# Stepwise mutation of a minibinder against RidA

The target is the enamine deaminase RidA from Actinomycetes, and the binder is an 88-residue miniprotein. All structures and effects on binding described here are computed, and none has been tested experimentally.

Target sequence: MSITKAGRVTAPGAPGIHLASAHGGLASACLTAPDKSLDVEGQSRQILETIDDLLAEVGGDPRQIVMAQVWLLSIDDAEDFARAWNDWLGDRPVPALSVVQASAASRSSQVEIRAYAATLR

Starting binder sequence: GEEDEEEERKLLRKLENAEELELKAPGFYLYVEREDGKVYLYYLDEEDDNEFAREFSSDENYKKFFRRNRDFMLKIIRRFLERRRREQ

Here is the predicted structure of the unmutated complex.
Amino acid sequence: MSITKAGRVTAPGAPGIHLASAHGGLASACLTAPDKSLDVEGQSRQILETIDDLLAEVGGDPRQIVMAQVWLLSIDDAEDFARAWNDWLGDRPVPALSVVQASAASRSSQVEIRAYAATLR
Amino acid sequence: GEEDEEEERKLLRKLENAEELELKAPGFYLYVEREDGKVYLYYLDEEDDNEFAREFSSDENYKKFFRRNRDFMLKIIRRFLERRRREQ
């Protein structure tokens, strides 16, 4: 079986990547927000909406999130992230979640999120 | 004014639909290109330290992203027009 990929990124001075991939029943998507001028809640909402789309593009089921990893530039923003997370999750099953403080490669990014989902059969 | 709003609407339609669009101003760069059924978008604003790049696998996926992020697309167009005016 081949690896399915979506969301290719090529930019000057940066590594070439795909934002999403899937293999063997598992899909993953990871990104920072398109509009980095937003506050943490806004950046989080943009990322999560995009994760739904990227997971679907590689055959993942966005309603079957297995786990997520969240990197916040400042852990003091955890409540702002949580509002976006809880709104996005809605009535979906609650997945495993890790939220930690870290710096992303992009200086303006206040949030980076990776989500893993089960694939559709 | 009305002329500015009309120009905004025209550029926004181009950003959504054009085969290729390139907008340059001091500290600002925007590029969209359709090739082989895919859409590539690149945006850089050096003053806001904001950069975005993504390849969309189809026109449909790009237009879905565009519509969900219409406020962001409009913000980009307004930044361009702002930066262009400063050159005058």

The site on RidA comprises a helix face running from Gln46 to Glu57, the strand residues Leu19 and Leu31, and the loop segments Gly7–Ala11, Pro34–Leu38 and Ser106–Ser108. The binder meets it mainly with its fourth strand and its second and third helices. Each step mutates the current lead, initially the starting design, and is compared with it.

## Step 1: Ala53Glu, Glu55Gln and Asn61His

Following these mutations, the binder is predicted to bind RidA far more weakly. In the lead's fourth strand, Ala53 grazes target Val9, Thr10 and Ala11, while Glu55 pairs backbones with target Arg8 and rests against it. Asn61, in the second helix, lies at the edge of target Glu57. The variant cannot be placed reliably, so its contacts are unknown, but a charged glutamate may fit poorly in the alanine's space.

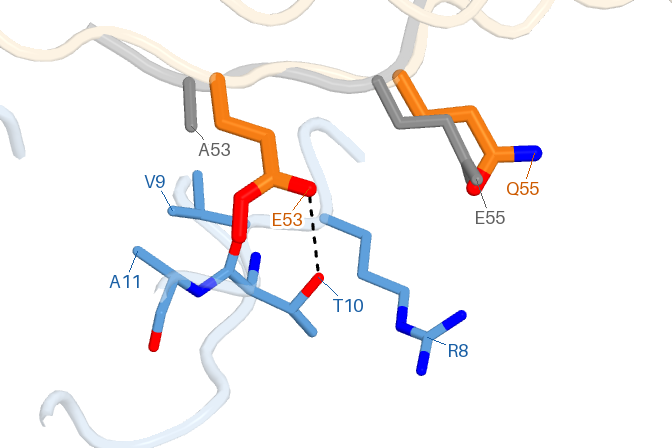
Ala53Glu and Glu55Gln near target Arg8 to Ala11, with old side chains gray, new ones orange and target residues blue. These views use one predicted model apiece and draw its polar contacts as dashes; the description keeps to bonds found in a majority of the models.

## Step 2: Asp49Val, Arg54Trp and Phe65Ala

The predicted direction of binding is downward. In the lead, the backbone of Asp49 hydrogen-bonds to target Ser108, Arg54 lies on target Leu19 and Leu54 and forms a salt bridge with target Glu57, and Phe65 covers target Pro34. No dependable complex emerges. Tryptophan may be too bulky, and alanine cannot replace a ring over the proline.

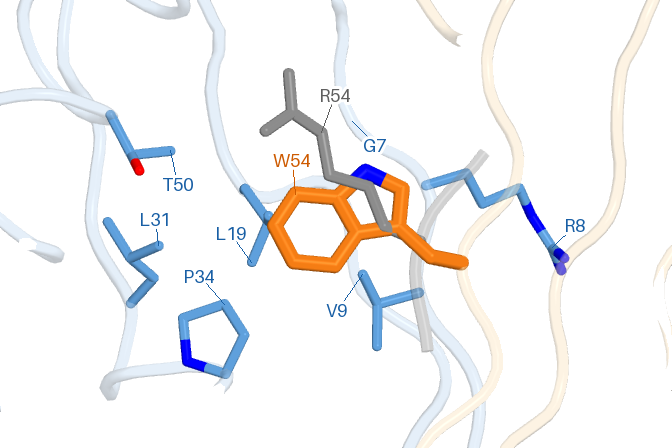
Arg54Trp among target Gly7, Leu19, Leu31 and Thr50.

## Step 3: Ala53Ile, Arg54Lys and Glu55Ile

Relative to the current lead, the modelled affinity is greatly lowered. These consecutive strand positions face target Arg8–Ala11 and the leucine patch, and the variant's binding mode is unresolved. Lysine preserves the charge at position 54, so crowding by the branched isoleucines is one possible cause.

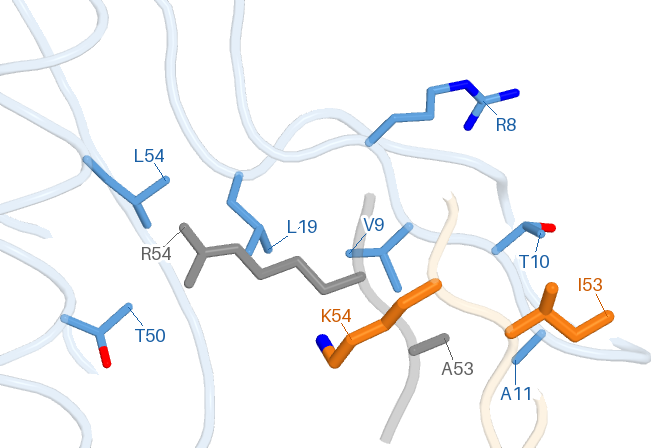
Arg54Lys and Ala53Ile beside target Val9, Thr10, Leu19 and Leu54.

## Step 4: Asp49Trp, Ala53Leu and Glu55Tyr

With these mutations, binding is expected to be much weaker. Larger side chains replace those beside target Ser108, Val9–Ala11 and Arg8. The model settles on no clear arrangement, perhaps because the added bulk keeps the strand from approaching RidA.

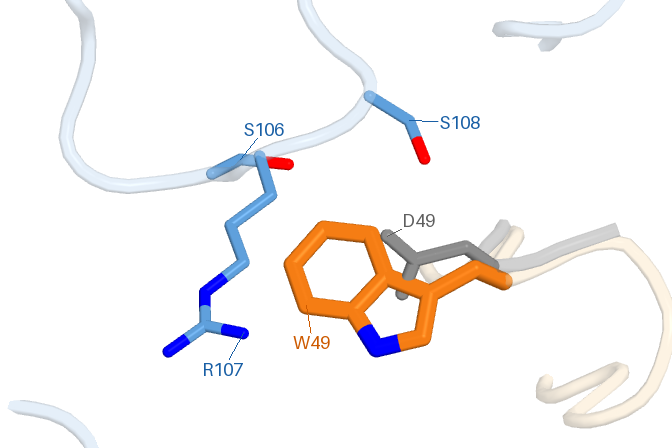
Asp49Trp beside target Ser106, Arg107 and Ser108.

## Step 5: Phe52Met and Phe65Tyr

Computed binding moves downward. Both phenylalanines of the lead lie against target Pro34, a favorable pairing of aromatic rings with proline. Methionine removes one ring and tyrosine adds a hydroxyl to the other. The variant's placement is uncertain, and either change could disturb this nonpolar contact.

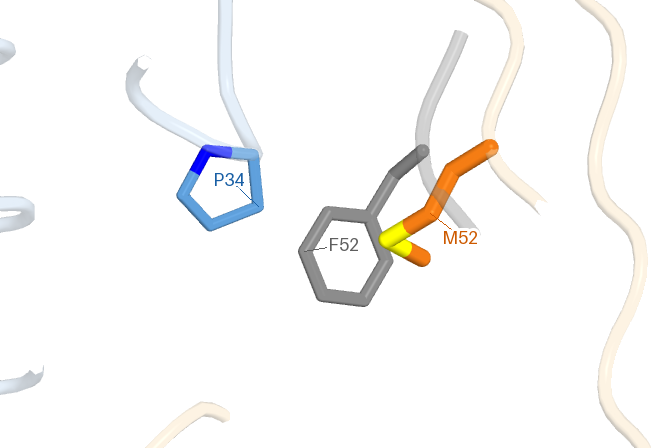
Phe52Met next to target Pro34.

## Step 6: Asp49Gln, Phe52Ser and Glu55Asp

The predicted affinity is lowered, and the starting design remains the lead. No trustworthy complex is obtained. Serine probably gives up the cover that Phe52 provides for target Pro34, although the uncharged residue near target Ser108 and the shorter acid near target Arg8 may also contribute.

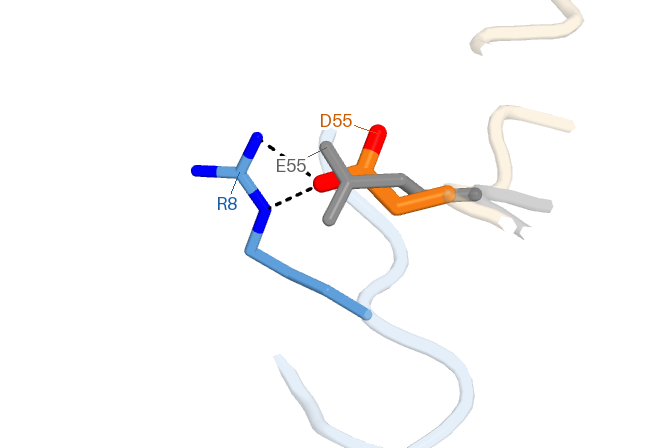
Glu55Asp next to target Arg8.

## Step 7: Tyr31Leu, Arg54Met and Arg70Leu

Following these mutations, the binder is predicted to bind far more strongly, and the variant becomes the current lead. Met54 gives up the arginine's salt bridge to target Glu57 but keeps target Leu19 and Leu54 and also reaches Gly7 and Thr50. Binder Asp49 now nestles against target Ser108.

A flexible, uncharged chain plausibly suits this largely nonpolar patch. However, binder positions 31 (second strand) and 70 (third helix), which make no persistent contact with RidA, could contribute through the fold.

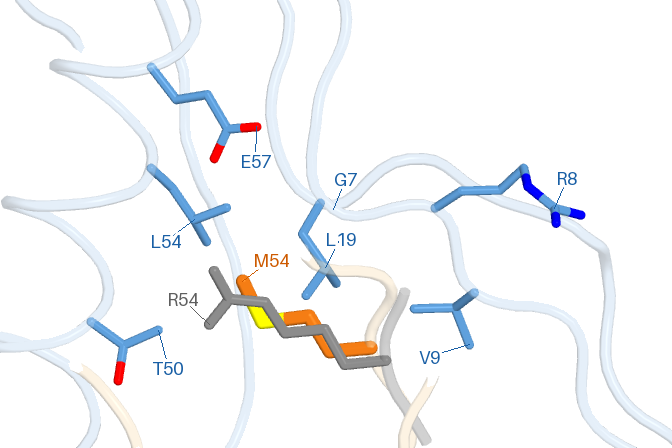
Arg54Met among target Gly7, Leu19, Thr50, Leu54 and Glu57.

## Step 8: Leu15Met and Asn50Gln

The predicted direction is upward, and both mutations are carried forward. Position 15, in the first helix, stays clear of RidA. Like the asparagine before it, Gln50 lies against target Lys36 and hydrogen-bonds to its backbone. The only new contact is binder Arg68 leaning on target Glu49, which hardly explains the gain.

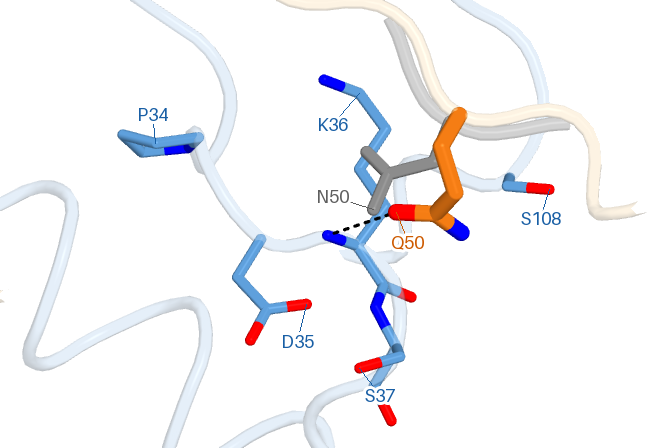
Asn50Gln beside target Pro34 to Ser37 and Ser108.

## Step 9: Phe52Gln, Glu55Tyr and Phe72Leu

Against the current lead, the computed affinity drops sharply. The mutations remove the ring of Phe52 from target Pro34, that of Phe72 (third helix) from target Pro34 and Asp35, and the acid beside target Arg8. The variant has no well-defined position on RidA, possibly because the proline loses too much cover.

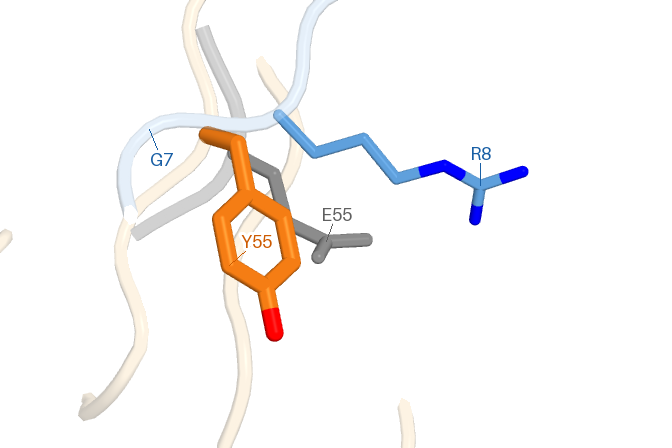
Glu55Tyr, laid onto the earlier design's pose, near target Gly7 and Arg8.

## Step 10: Glu20Val and Asp48Ile

After these mutations, the binder is expected to bind about as strongly as before, and neither is retained. Position 20, in the first strand, has no lasting contact with RidA. Loop position 48 only brushes target Ser108, whether aspartate or isoleucine.

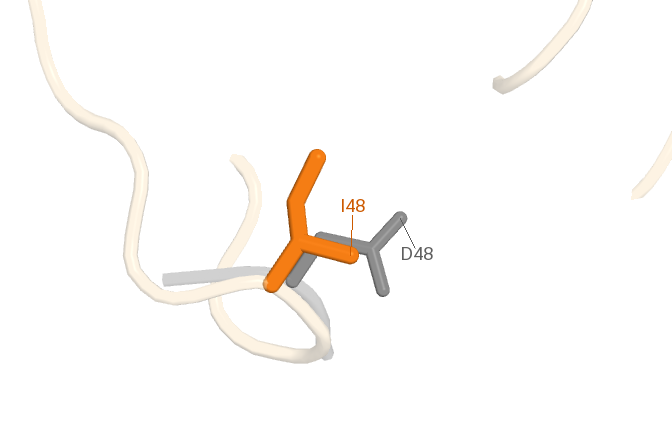
Asp48Ile, with no target residue close enough to be drawn.

## Step 11: Asp48Ile, Gln50Asn and Arg84Leu

Modelled binding moves upward, giving a new lead. The backbone of Ile48 now hydrogen-bonds to target Ser108. The restored Asn50 keeps its contacts with target Lys36 and adds a bond to the backbone of target Pro34, while binder Arg79 gains one to target Ser37. Position 84, in the third helix, remains off the interface.

The added bonds suggest closer seating against these loops. No single mutation can be credited: Asp48Ile brings no net predicted gain in step 10, and the opposite change at position 50 accompanies one in step 8.

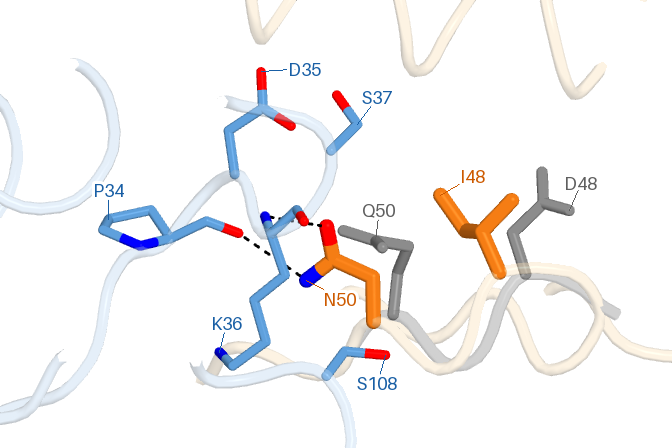
Gln50Asn and Asp48Ile near target Pro34, Lys36, Ser37 and Ser108.

## Step 12: Ala53Asp, Glu55Asp and Phe65Leu

The predicted affinity falls far below that of the current lead, where Ala53 lightly touches target Val9 and Leu19. The variant cannot be positioned with confidence. A carboxylate beside those nonpolar residues is probably costly, and the mutations also shorten the acid at target Arg8 and take a ring off target Pro34.

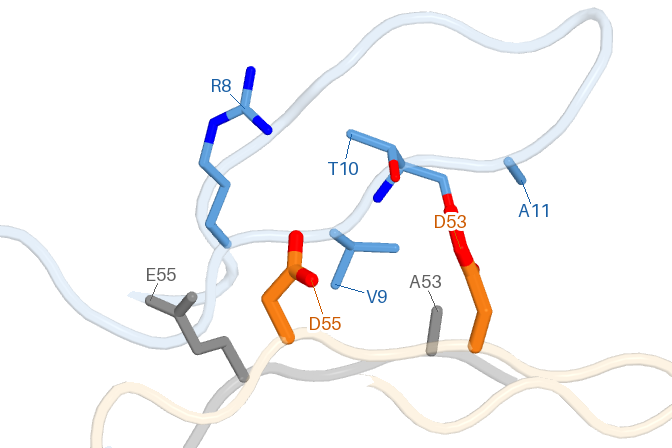
Ala53Asp and Glu55Asp near target Arg8 to Ala11.

## Step 13: Asp49Ala, Ser57Gly and Phe72Leu

Following these mutations, weaker binding is predicted. Ala49 keeps the backbone bond to target Ser108 but no longer packs against it. Gly57, in a binder loop, bonds to target Glu57 through its backbone, and Leu72 still meets target Pro34 and Asp35.

Binder Asn50 trades its bond to target Pro34 for contacts with Asp35, and binder Phe52 reaches target Leu31. Meanwhile, binder Met54 leaves target Gly7 and binder Arg79 releases target Ser37. The smaller side chains may let the interface shift to a poorer fit.

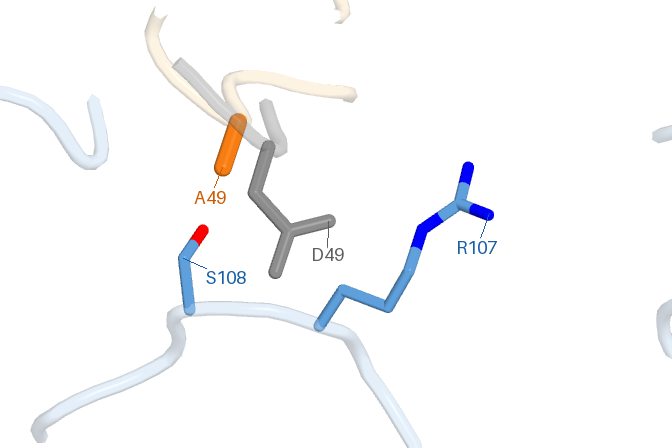
Asp49Ala beside target Arg107 and Ser108.

## Step 14: Phe52Trp, Glu55Asp and Phe72Leu

The expected direction of binding is downward. Trp52 stays on target Pro34 and adds a hydrogen bond to the backbone of target Thr32. Asp55 keeps its contacts with target Arg8 and adds a bond to that backbone, and Leu72 preserves the phenylalanine's contacts. Binder Tyr43 gains a bond to the backbone of target Pro34.

Binder Arg68 exchanges its bond to the backbone of target Glu49 for a salt bridge, binder Lys64 stops packing on target Asp53, and binder Arg79 loses target Ser37. The new polar contacts apparently do not compensate for the disturbed helices.

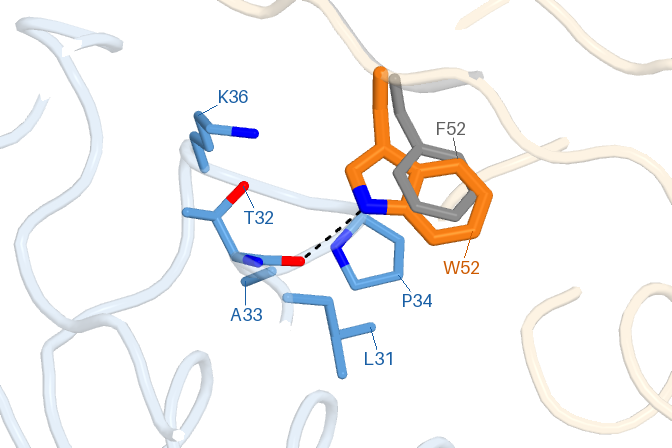
Phe52Trp near target Leu31, Thr32, Pro34 and Lys36.

## Step 15: Met54Tyr and Lys75Pro

Relative to the current lead, the computed affinity is much reduced. Tyr54 meets target Gly7, Leu19 and Leu54, as the methionine does. Pro75 loses the lysine's salt bridge to target Asp35 and its hydrogen bond to target Ser37. Binder Arg79 also lets go of that serine, and binder Lys64 no longer packs on target Asp53. Proline tends to distort helices, so damage to the third helix is the likelier cause, though the tyrosine may share in it.

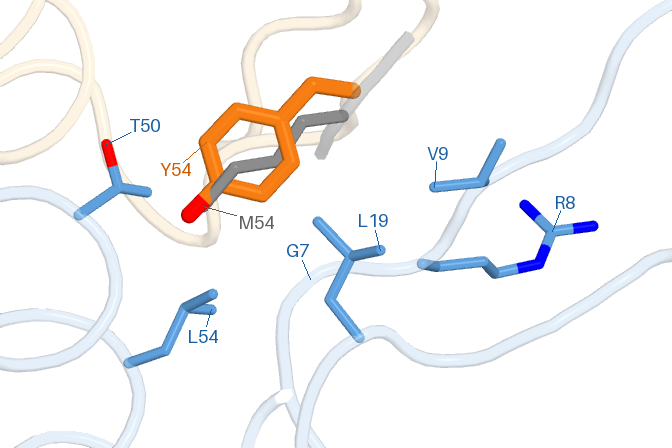
Met54Tyr among target Gly7, Leu19, Thr50 and Leu54.

## Step 16: Asn61Ala and Phe72Trp

With these mutations, predicted binding is essentially unchanged, and the lead stays in place. Ala61 remains marginal to target Glu57, and Trp72 lies on target Pro34 and Asp35 just as phenylalanine does. The larger ring seems to be tolerated without finding new partners.

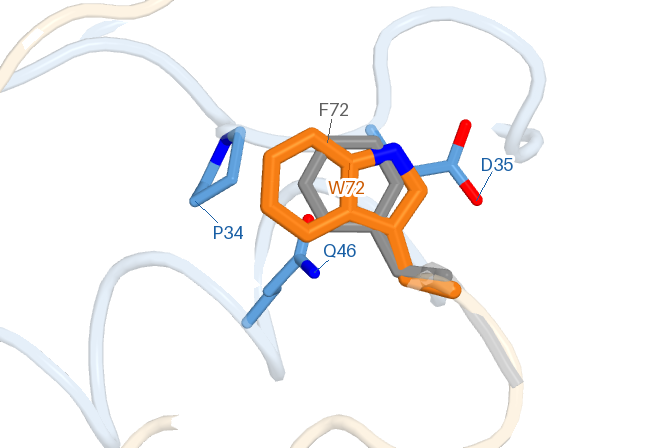
Phe72Trp near target Pro34, Asp35 and Gln46.

## The final design

The best design is the lead from step 11, which has a confidently modelled interface and is predicted to bind far more strongly than the starting design. It carries Leu15Met, Tyr31Leu, Asp48Ile, Arg54Met, Arg70Leu and Arg84Leu, with position 50 back to asparagine.

Final binder sequence: GEEDEEEERKLLRKMENAEELELKAPGFYLLVEREDGKVYLYYLDEEIDNEFAMEFSSDENYKKFFRRNLDFMLKIIRRFLERLRREQ

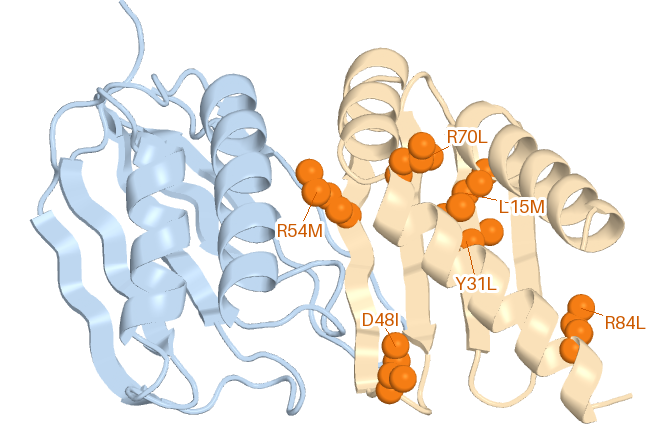
The final complex, with the target pale blue, the binder pale orange and side chains that differ from the start as orange spheres.

## What the predictions favor against RidA

Because mutations are always made in groups, preferences at single positions are inferences. Along the binder's fourth strand, the predictions favor a small Ala53, a flexible, nonpolar Met54 on target Leu19 and Leu54, and Glu55 paired with target Arg8. Near the strand's start, the backbones of Ile48 and Asp49 engage target Ser108, and the amide-bearing Asn50 bonds to the backbone of target Pro34 and Lys36.

Target Pro34 is best served by aromatic rings at binder positions 52, 65 and 72, with tryptophan tolerated at 72. Around this cluster, the favored design sets binder Lys64 and Arg68 against target Asp53, and binder Lys75 against target Asp35. Hydrogen bonds link binder Tyr40, Ser57, Asn69 and Arg79 to target Thr10, Glu57, Gln46 and Ser37, respectively.

The predictions argue against enlarging or charging position 53, replacing Asp49 or Glu55, stripping rings from around the target's proline, and placing proline in the third helix. Additional hydrogen bonds appear useful only when the rest of the interface stays seated.